Designing a nanobody against a Paenibacillus MarR family regulator

The target is a MarR family transcriptional regulator from Paenibacillus.

Target sequence: MIKGANHISEQIHFVSILQKSYIQKQLSKIELNEIQARTINYILTHPGTIQRDLAQYLGKQDATITNILKNLEKGKYITRKITVGNERQKQLYLTEGGEKLAELIQNIFFDLEKVILSSLSNSEINNLMNGLKKVSHDLEQNT

Starting nanobody, numbered sequentially rather than by an antibody scheme: QVQLQESGGGLVQAGGSLRLSCAASGNIRALLIMGWYRQAPGKEREFVAAIRSSGSTEYADSVKGRFTISRDNAKNTVYLQMNSLKPEDTAVYYCASFFNYYWGQGTQVTVSS

The predicted pose of the binder on its target:
Amino acid sequence: MIKGANHISEQIHFVSILQKSYIQKQLSKIELNEIQARTINYILTHPGTIQRDLAQYLGKQDATITNILKNLEKGKYITRKITVGNERQKQLYLTEGGEKLAELIQNIFFDLEKVILSSLSNSEINNLMNGLKKVSHDLEQNT
Amino acid sequence: QVQLQESGGGLVQAGGSLRLSCAASGNIRALLIMGWYRQAPGKEREFVAAIRSSGSTEYADSVKGRFTISRDNAKNTVYLQMNSLKPEDTAVYYCASFFNYYWGQGTQVTVSS
């Protein structure tokens, strides 16, 4: 696997680590982690979702999601509404404060995109996107 | 759910202008950062412009000074004013939310010399 410096797989991994570090650092400034941020964004785009669907989206166990939702509700970023006949599957919505937080989260990811785009020419961006799509396709077929 | 509908494309001579519109319906509260992308024949989609709900804007270098993105939150509509059009601007233009969760169907812009 590793044959020396500058292998493409090692560069992809390194850039992924740098992106994760950037995002985590920016989210910590607004007292969030990545899972909380993904939760808020999912509820923004899927108002009325339930905990089971959120857990499936995030790839986490229900107990983990329960703790995330408790913290977000305590922060007044989400509300839960009970549906008639199903008091245990509460529907999730962002509050006005939650929507403002979602905007801060999306700005963090947008700023990362700007940094990446500023590092590359238009032709480099086009070639990189095409190459990453091809690699992603082949990797999905081998796993 | 959000539905995005572009309009305003067409055929225009080089040096001309077009104004694209993107009307949004549905869960419009999810539309925090909106943008325009374009795809020329044989190329990947590329970023053109973005606008935040605050009104702040970003542009690809290839369109700076010629294109202006704007947003009318009362009408839930995003606009792209395209001036000084060039043949290389020929593409299908797509309206999209950031993260690309929601895309329009696209509108053709053809710039003839």

Every structure and outcome described here comes from a computer prediction of the interface, not from a measurement.

Q: In which direction does predicted binding move with R29N+R52H, in the binder's CDR1 and CDR2?

A: Sharply downward, and the model cannot place the binder reliably. In the starting design, binder R29 forms a salt bridge with target E99, while binder R52 forms one with target D111, hydrogen bonds to N107 and lies against F110. The shorter, largely neutral replacements probably cannot pair with these acidic residues, though their separate effects are unknown. The starting design remains the reference, the best so far, on which the next replacement is made.

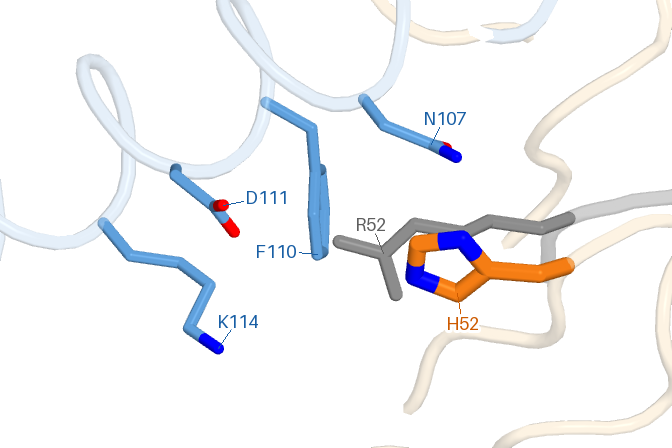
R52H is shown with the old side chain in gray, the new one in orange, and target N107, F110, D111 and K114 in blue. In every panel, a dashed line is a polar contact in that particular model; the text goes by what most predictions agree on, which may be fewer bonds.

Q: Is F98I, in CDR3, likely to make the binder stickier toward the target?

A: No, predicted binding is about the same. The ring of binder F98 touches target F109, F110 and E113, whereas isoleucine reaches only F110, and binder I33 loses its own contact with F110. A smaller hydrophobic side chain can apparently serve here, but the reference stays as it is.

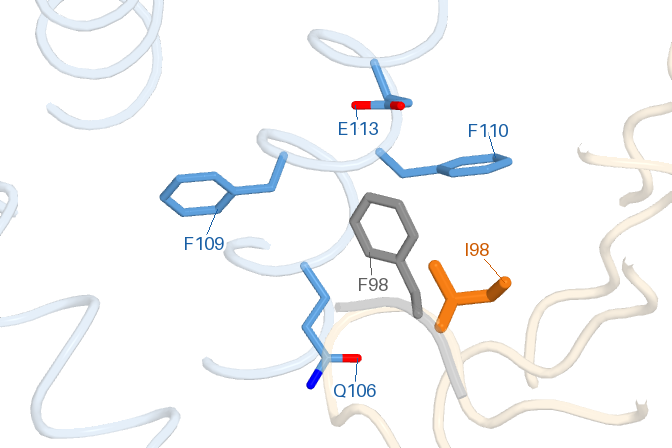
F98I is shown with target Q106, F109, F110 and E113.

Q: Could S53A, in CDR2, weaken the interaction with the target?

A: Unlikely; it is predicted to strengthen it. Binder S53 hydrogen bonds to target E103, and alanine simply rests against that residue. A hydroxyl must give up water to form such a bond, so this one may earn less than it costs. The reference now includes S53A.

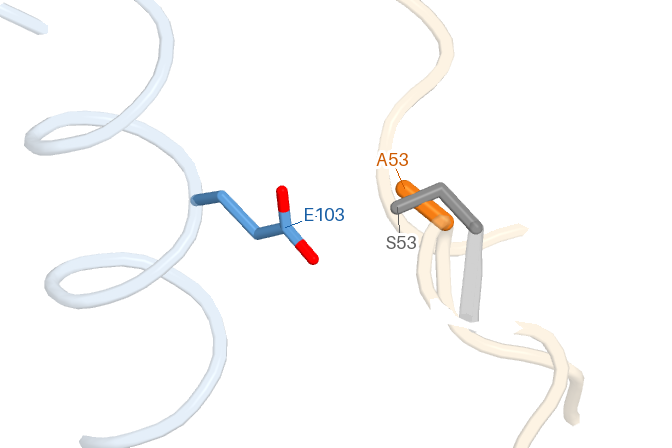
S53A is shown beside target E103.

Q: May I ask whether F99T, in CDR3, is bad news for binding?

A: Yes, the prediction is very bad news, with no dependable binding arrangement. In the reference, binder F99 lies against target N41, Q106 and F109. Threonine is short and partly polar, and probably cannot cover the surface that the ring does. The reference keeps F99.

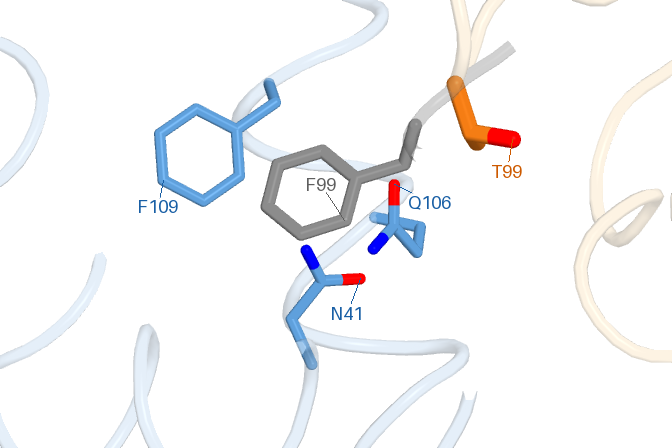
F99T is shown with target N41, Q106 and F109.

Q: Would L32S+Y102I, in CDR1 and CDR3, be considered an affinity-maturing change?

A: No, it greatly erodes predicted affinity and leaves the binder's placement uncertain. Binder L32 nestles among target L44, A102, E103 and Q106, while binder Y102 only grazes target T45. Exchanging a well-packed leucine for a small polar serine is the more obvious suspect, but the paired replacements cannot be judged separately. Neither is kept.

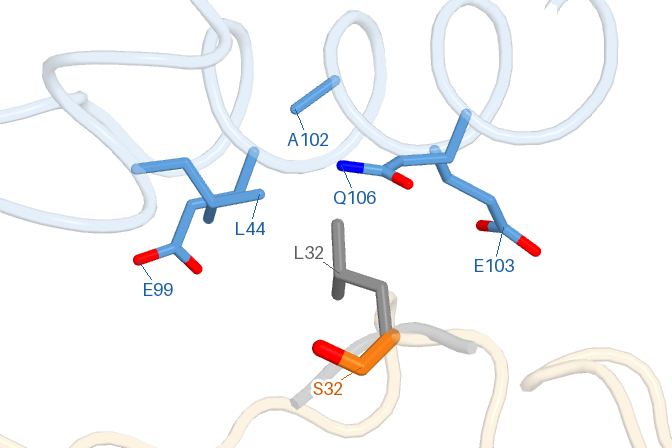
L32S is shown with target L44, E99, A102, E103 and Q106.

Q: For the E58D design, altered in CDR2, which way does binding move?

A: Upward: predicted binding improves. Both acidic side chains touch target F110 and K114 and form a salt bridge with K114. Elsewhere, binder E44 in the framework gains a backbone hydrogen bond with target N126. Aspartate is one carbon shorter, which may let the binder settle a little differently while preserving the charge pair. E58D joins S53A in the reference.

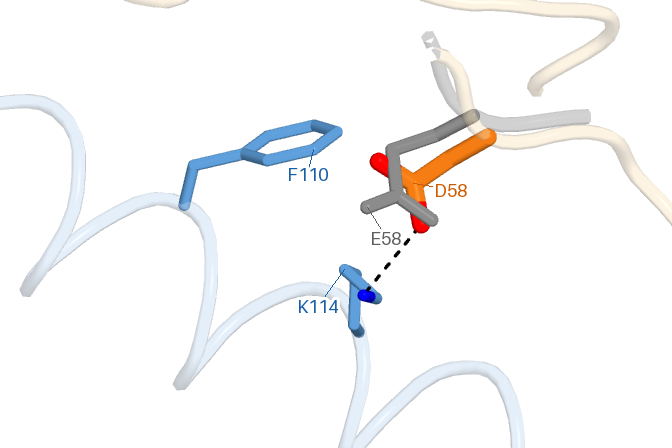
E58D is shown with target F110 and K114.

Q: Is L32V, in CDR1, likely to make the binder stickier?

A: No, binding is expected to be essentially unchanged. Valine keeps leucine's contacts with target E103 and Q106 but no longer reaches target L44 or A102. This suggests that the position tolerates some loss of size when it stays hydrophobic. The reference retains L32.

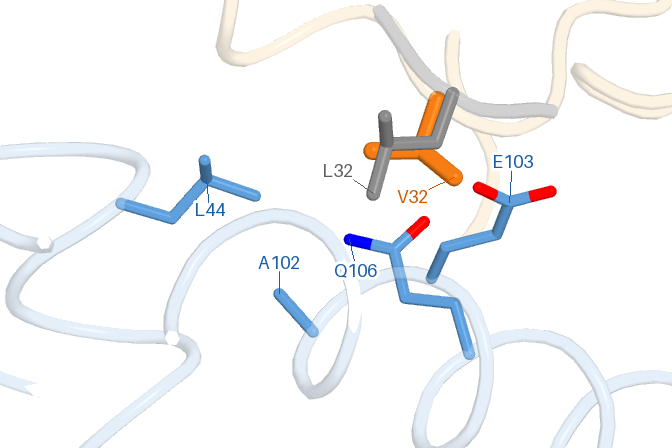
L32V is shown with target L44, A102, E103 and Q106.

Q: Could S54D+F99L, in CDR2 and CDR3, weaken the interaction?

A: Unlikely; the modelled interaction is stronger. Binder S54 only brushes target E103, and D54 has no consistent partner. Binder L99 keeps the phenylalanine's contacts with target Q106 and F109 while giving up N41. Set beside the threonine result, this suggests that position 99 needs hydrophobic bulk but not necessarily a ring. The contacts do not explain the gain or show which replacement supplies it. Both enter the reference.

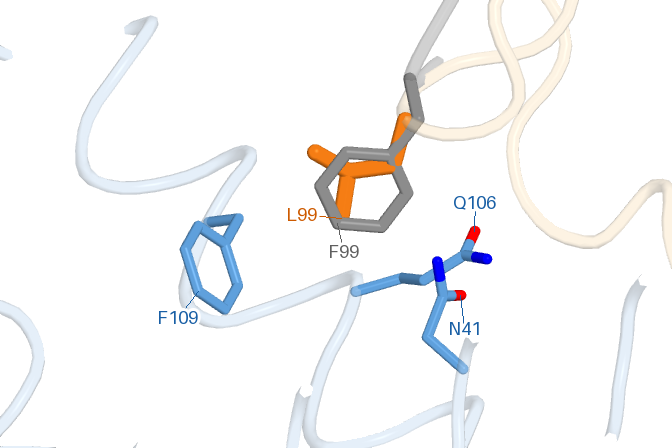
F99L is shown with target N41, Q106 and F109.

Q: If you don't mind my asking, is D58Q, in CDR2, bad news for binding?

A: Yes, it is bad news: predicted binding falls. Glutamine still touches target F110 and K114, but its neutral amide cannot reproduce aspartate's salt bridge with K114. A new hydrogen bond between binder N100 and target N41 apparently does not make up for the missing charge. D58 stays in the reference.

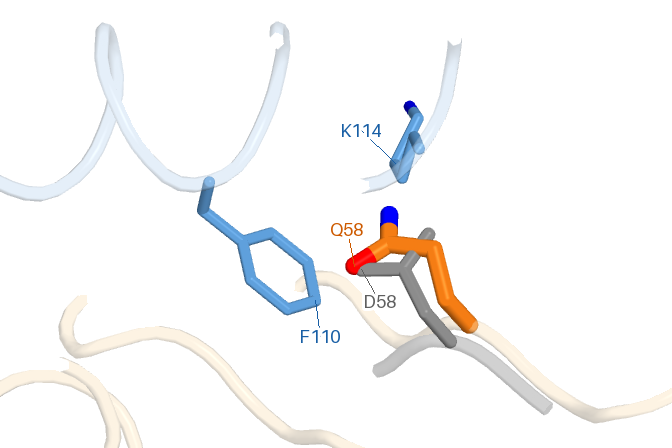
D58Q is shown with target F110 and K114.

Q: Would N100Y, in CDR3, count as an affinity-maturing replacement?

A: No, it erodes computed affinity. Binder N100 rests against target T45, whereas tyrosine finds no lasting contact, and the neighbouring binder L99 loses touch with target F109. The large ring may fit poorly and shift the loop, so that a bigger side chain ends up covering less of the target. The reference keeps N100.

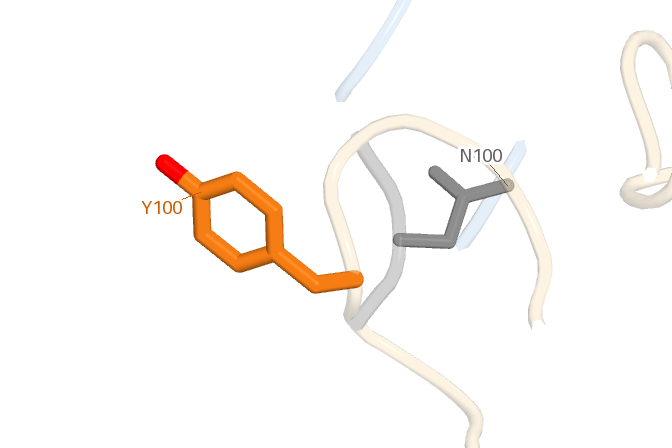
N100Y is shown with the old binder laid onto the new pose and no target residue close enough to be drawn.

Q: What is the direction of any change in binding with D58L, in CDR2?

A: Steeply downward, according to the prediction. Leucine keeps the contacts with target F110 and K114 but loses the salt bridge. Binder E44 also loses its backbone hydrogen bond with target N126 and its packing against M129 and K133, although binder R52 gains packing against target N107. With glutamine and leucine both falling short, a negative charge facing K114 appears to matter more than contact alone. The reference is unchanged.

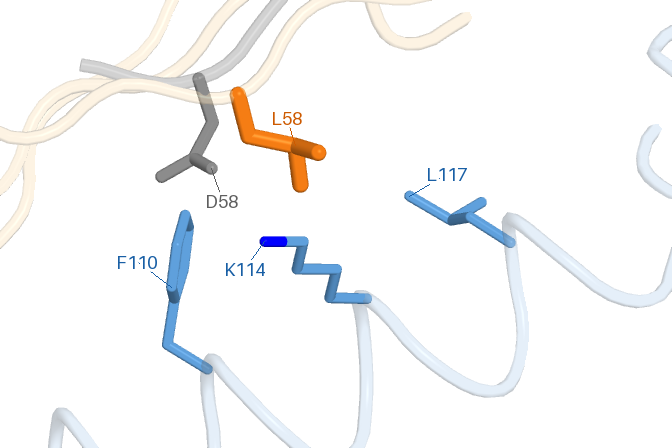
D58L is shown with target F110, K114 and L117.

Q: Is A50V, in CDR2, likely to give a stickier binder?

A: No, it is predicted to be far less sticky. Valine touches target F110 just as alanine does, but the surroundings change. Binder I33 moves from target F110 to N107, binder F47 loses target L117, and binder E44 loses its packing against target K133. Binder D54 also ends up near target E103, a like charge. The branched side chain probably lacks room beside F110 and pushes the surfaces out of alignment. The reference keeps A50.

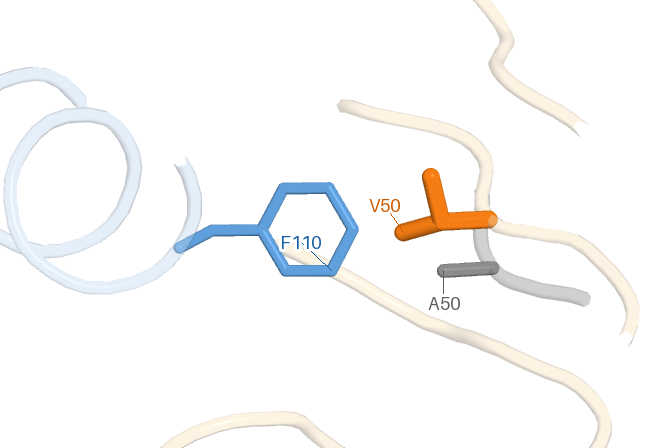
A50V is shown beside target F110.

Q: Could R52Q, in CDR2, weaken the interaction with the target?

A: Yes, it is expected to weaken it greatly. Glutamine preserves the hydrogen bond to target N107 but loses arginine's salt bridge with D111 and its contact with F110. It also removes a positive charge from beside target K114, yet any relief seems too small to compensate. This single replacement suggests that arginine's length and charge are valuable here, and R52 stays.

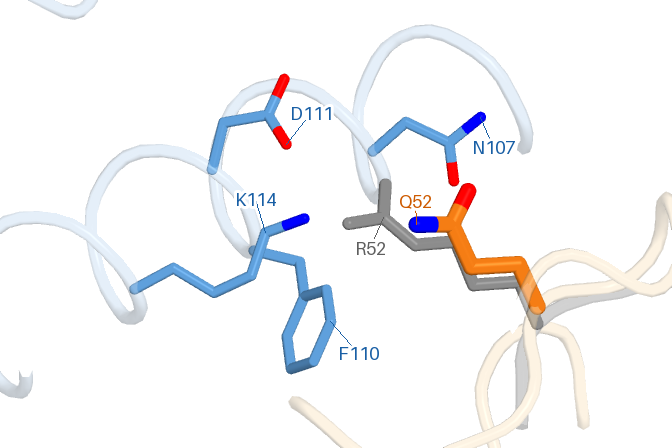
R52Q is shown with target N107, F110, D111 and K114.

Q: May I ask whether A53S+L99F, which restores starting residues in CDR2 and CDR3, is bad news?

A: Yes, it is bad news for predicted binding. Binder A53 sits against target E103, while the restored serine hardly reaches it and does not recover its earlier hydrogen bond. At binder position 99, phenylalanine keeps target F109 and regains N41 but loses Q106. The result agrees with the earlier gains, although it does not separate the two replacements. The reference retains A53 and L99.

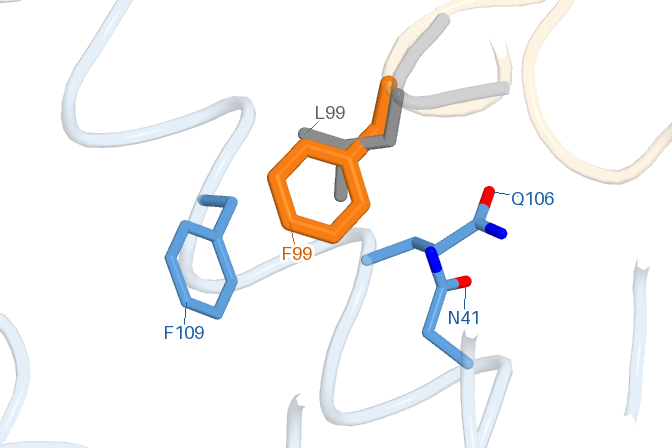
L99F is shown with target N41, Q106 and F109.

Q: Would I33T, in CDR1, be considered affinity-maturing?

A: No, modelled affinity drops a long way. Binder I33 lies against target Q106 and F110. Threonine gives up that packing and makes a backbone hydrogen bond with Q106, while binder N100 gains a hydrogen bond to target N41. These polar contacts seem a poor exchange for hydrophobic cover beside the F110 ring. The reference keeps I33.

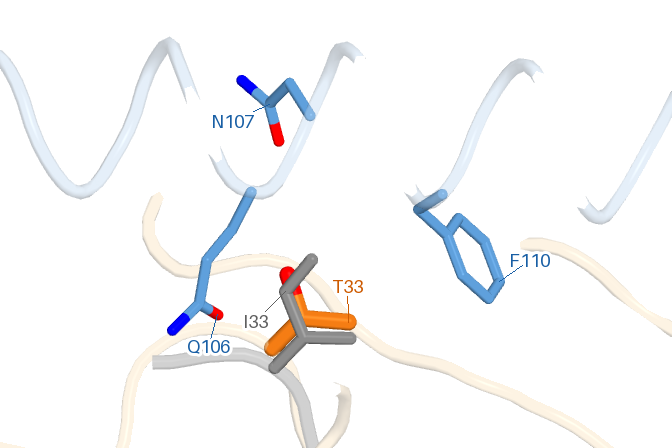
I33T is shown with target Q106, N107 and F110.

Q: For the F98L design, altered in CDR3, which way does binding go?

A: Downward: predicted binding deteriorates. Leucine keeps the contact with target F110 but loses those that phenylalanine makes with F109 and E113. Isoleucine gives up the same contacts in an earlier reference with little effect, so the contacts alone do not explain the drop. Side-chain shape or the intervening replacements may matter. F98 stays.

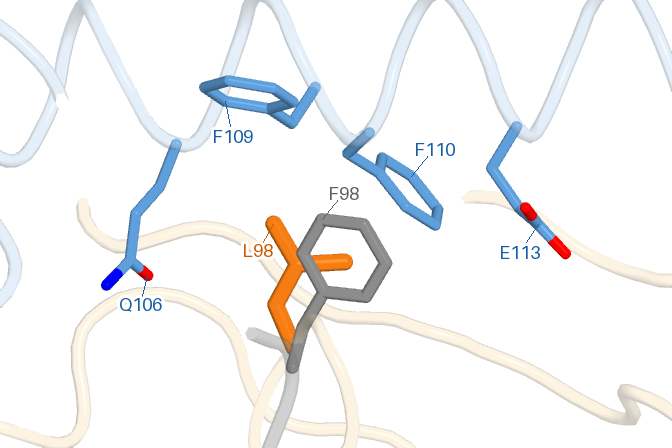
F98L is shown with target Q106, F109, F110 and E113.

The best design overall carries S53A+S54D+E58D+F99L. It is predicted to bind far better than the starting nanobody, with moderate confidence in the modelled interface.

Final sequence: QVQLQESGGGLVQAGGSLRLSCAASGNIRALLIMGWYRQAPGKEREFVAAIRADGSTDYADSVKGRFTISRDNAKNTVYLQMNSLKPEDTAVYYCASFLNYYWGQGTQVTVSS

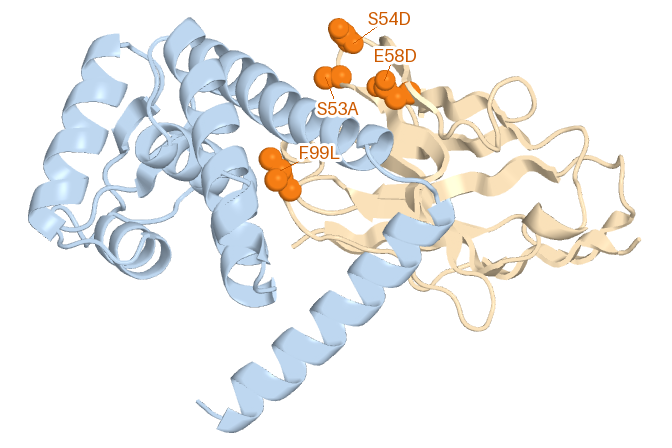
The whole final complex is shown with the target in pale blue, the binder in pale orange, and the side chains that differ from the start as orange spheres.

Against this target, the predictions favor a closely fitted hydrophobic surface over the helix bearing Q106, F109 and F110. Binder I33, F47, A50, F98 and L99 supply it. Position 33 does better with isoleucine than threonine, position 50 with a small alanine, and position 99 with a sizeable nonpolar side chain. Phenylalanine is the safest choice at 98, though isoleucine is tolerated in the starting design. Nearby, binder position 32 accepts leucine or valine, and position 53 prefers alanine to serine against target E103.

Around this patch, the predictions favor complementary charges: binder R52 facing target D111, and an acid at binder position 58, preferably aspartate, facing target K114. Binder R29 and E44 also pair with target E99 and K133 respectively, though neither is tested alone. The changes to avoid are neutralizing binder positions 52 and 58, putting small polar residues in place of the hydrophobic ones, and adding bulk at 50 or 100. In these models, an extra hydrogen bond does not make up for the loss of a salt bridge or of close hydrophobic packing.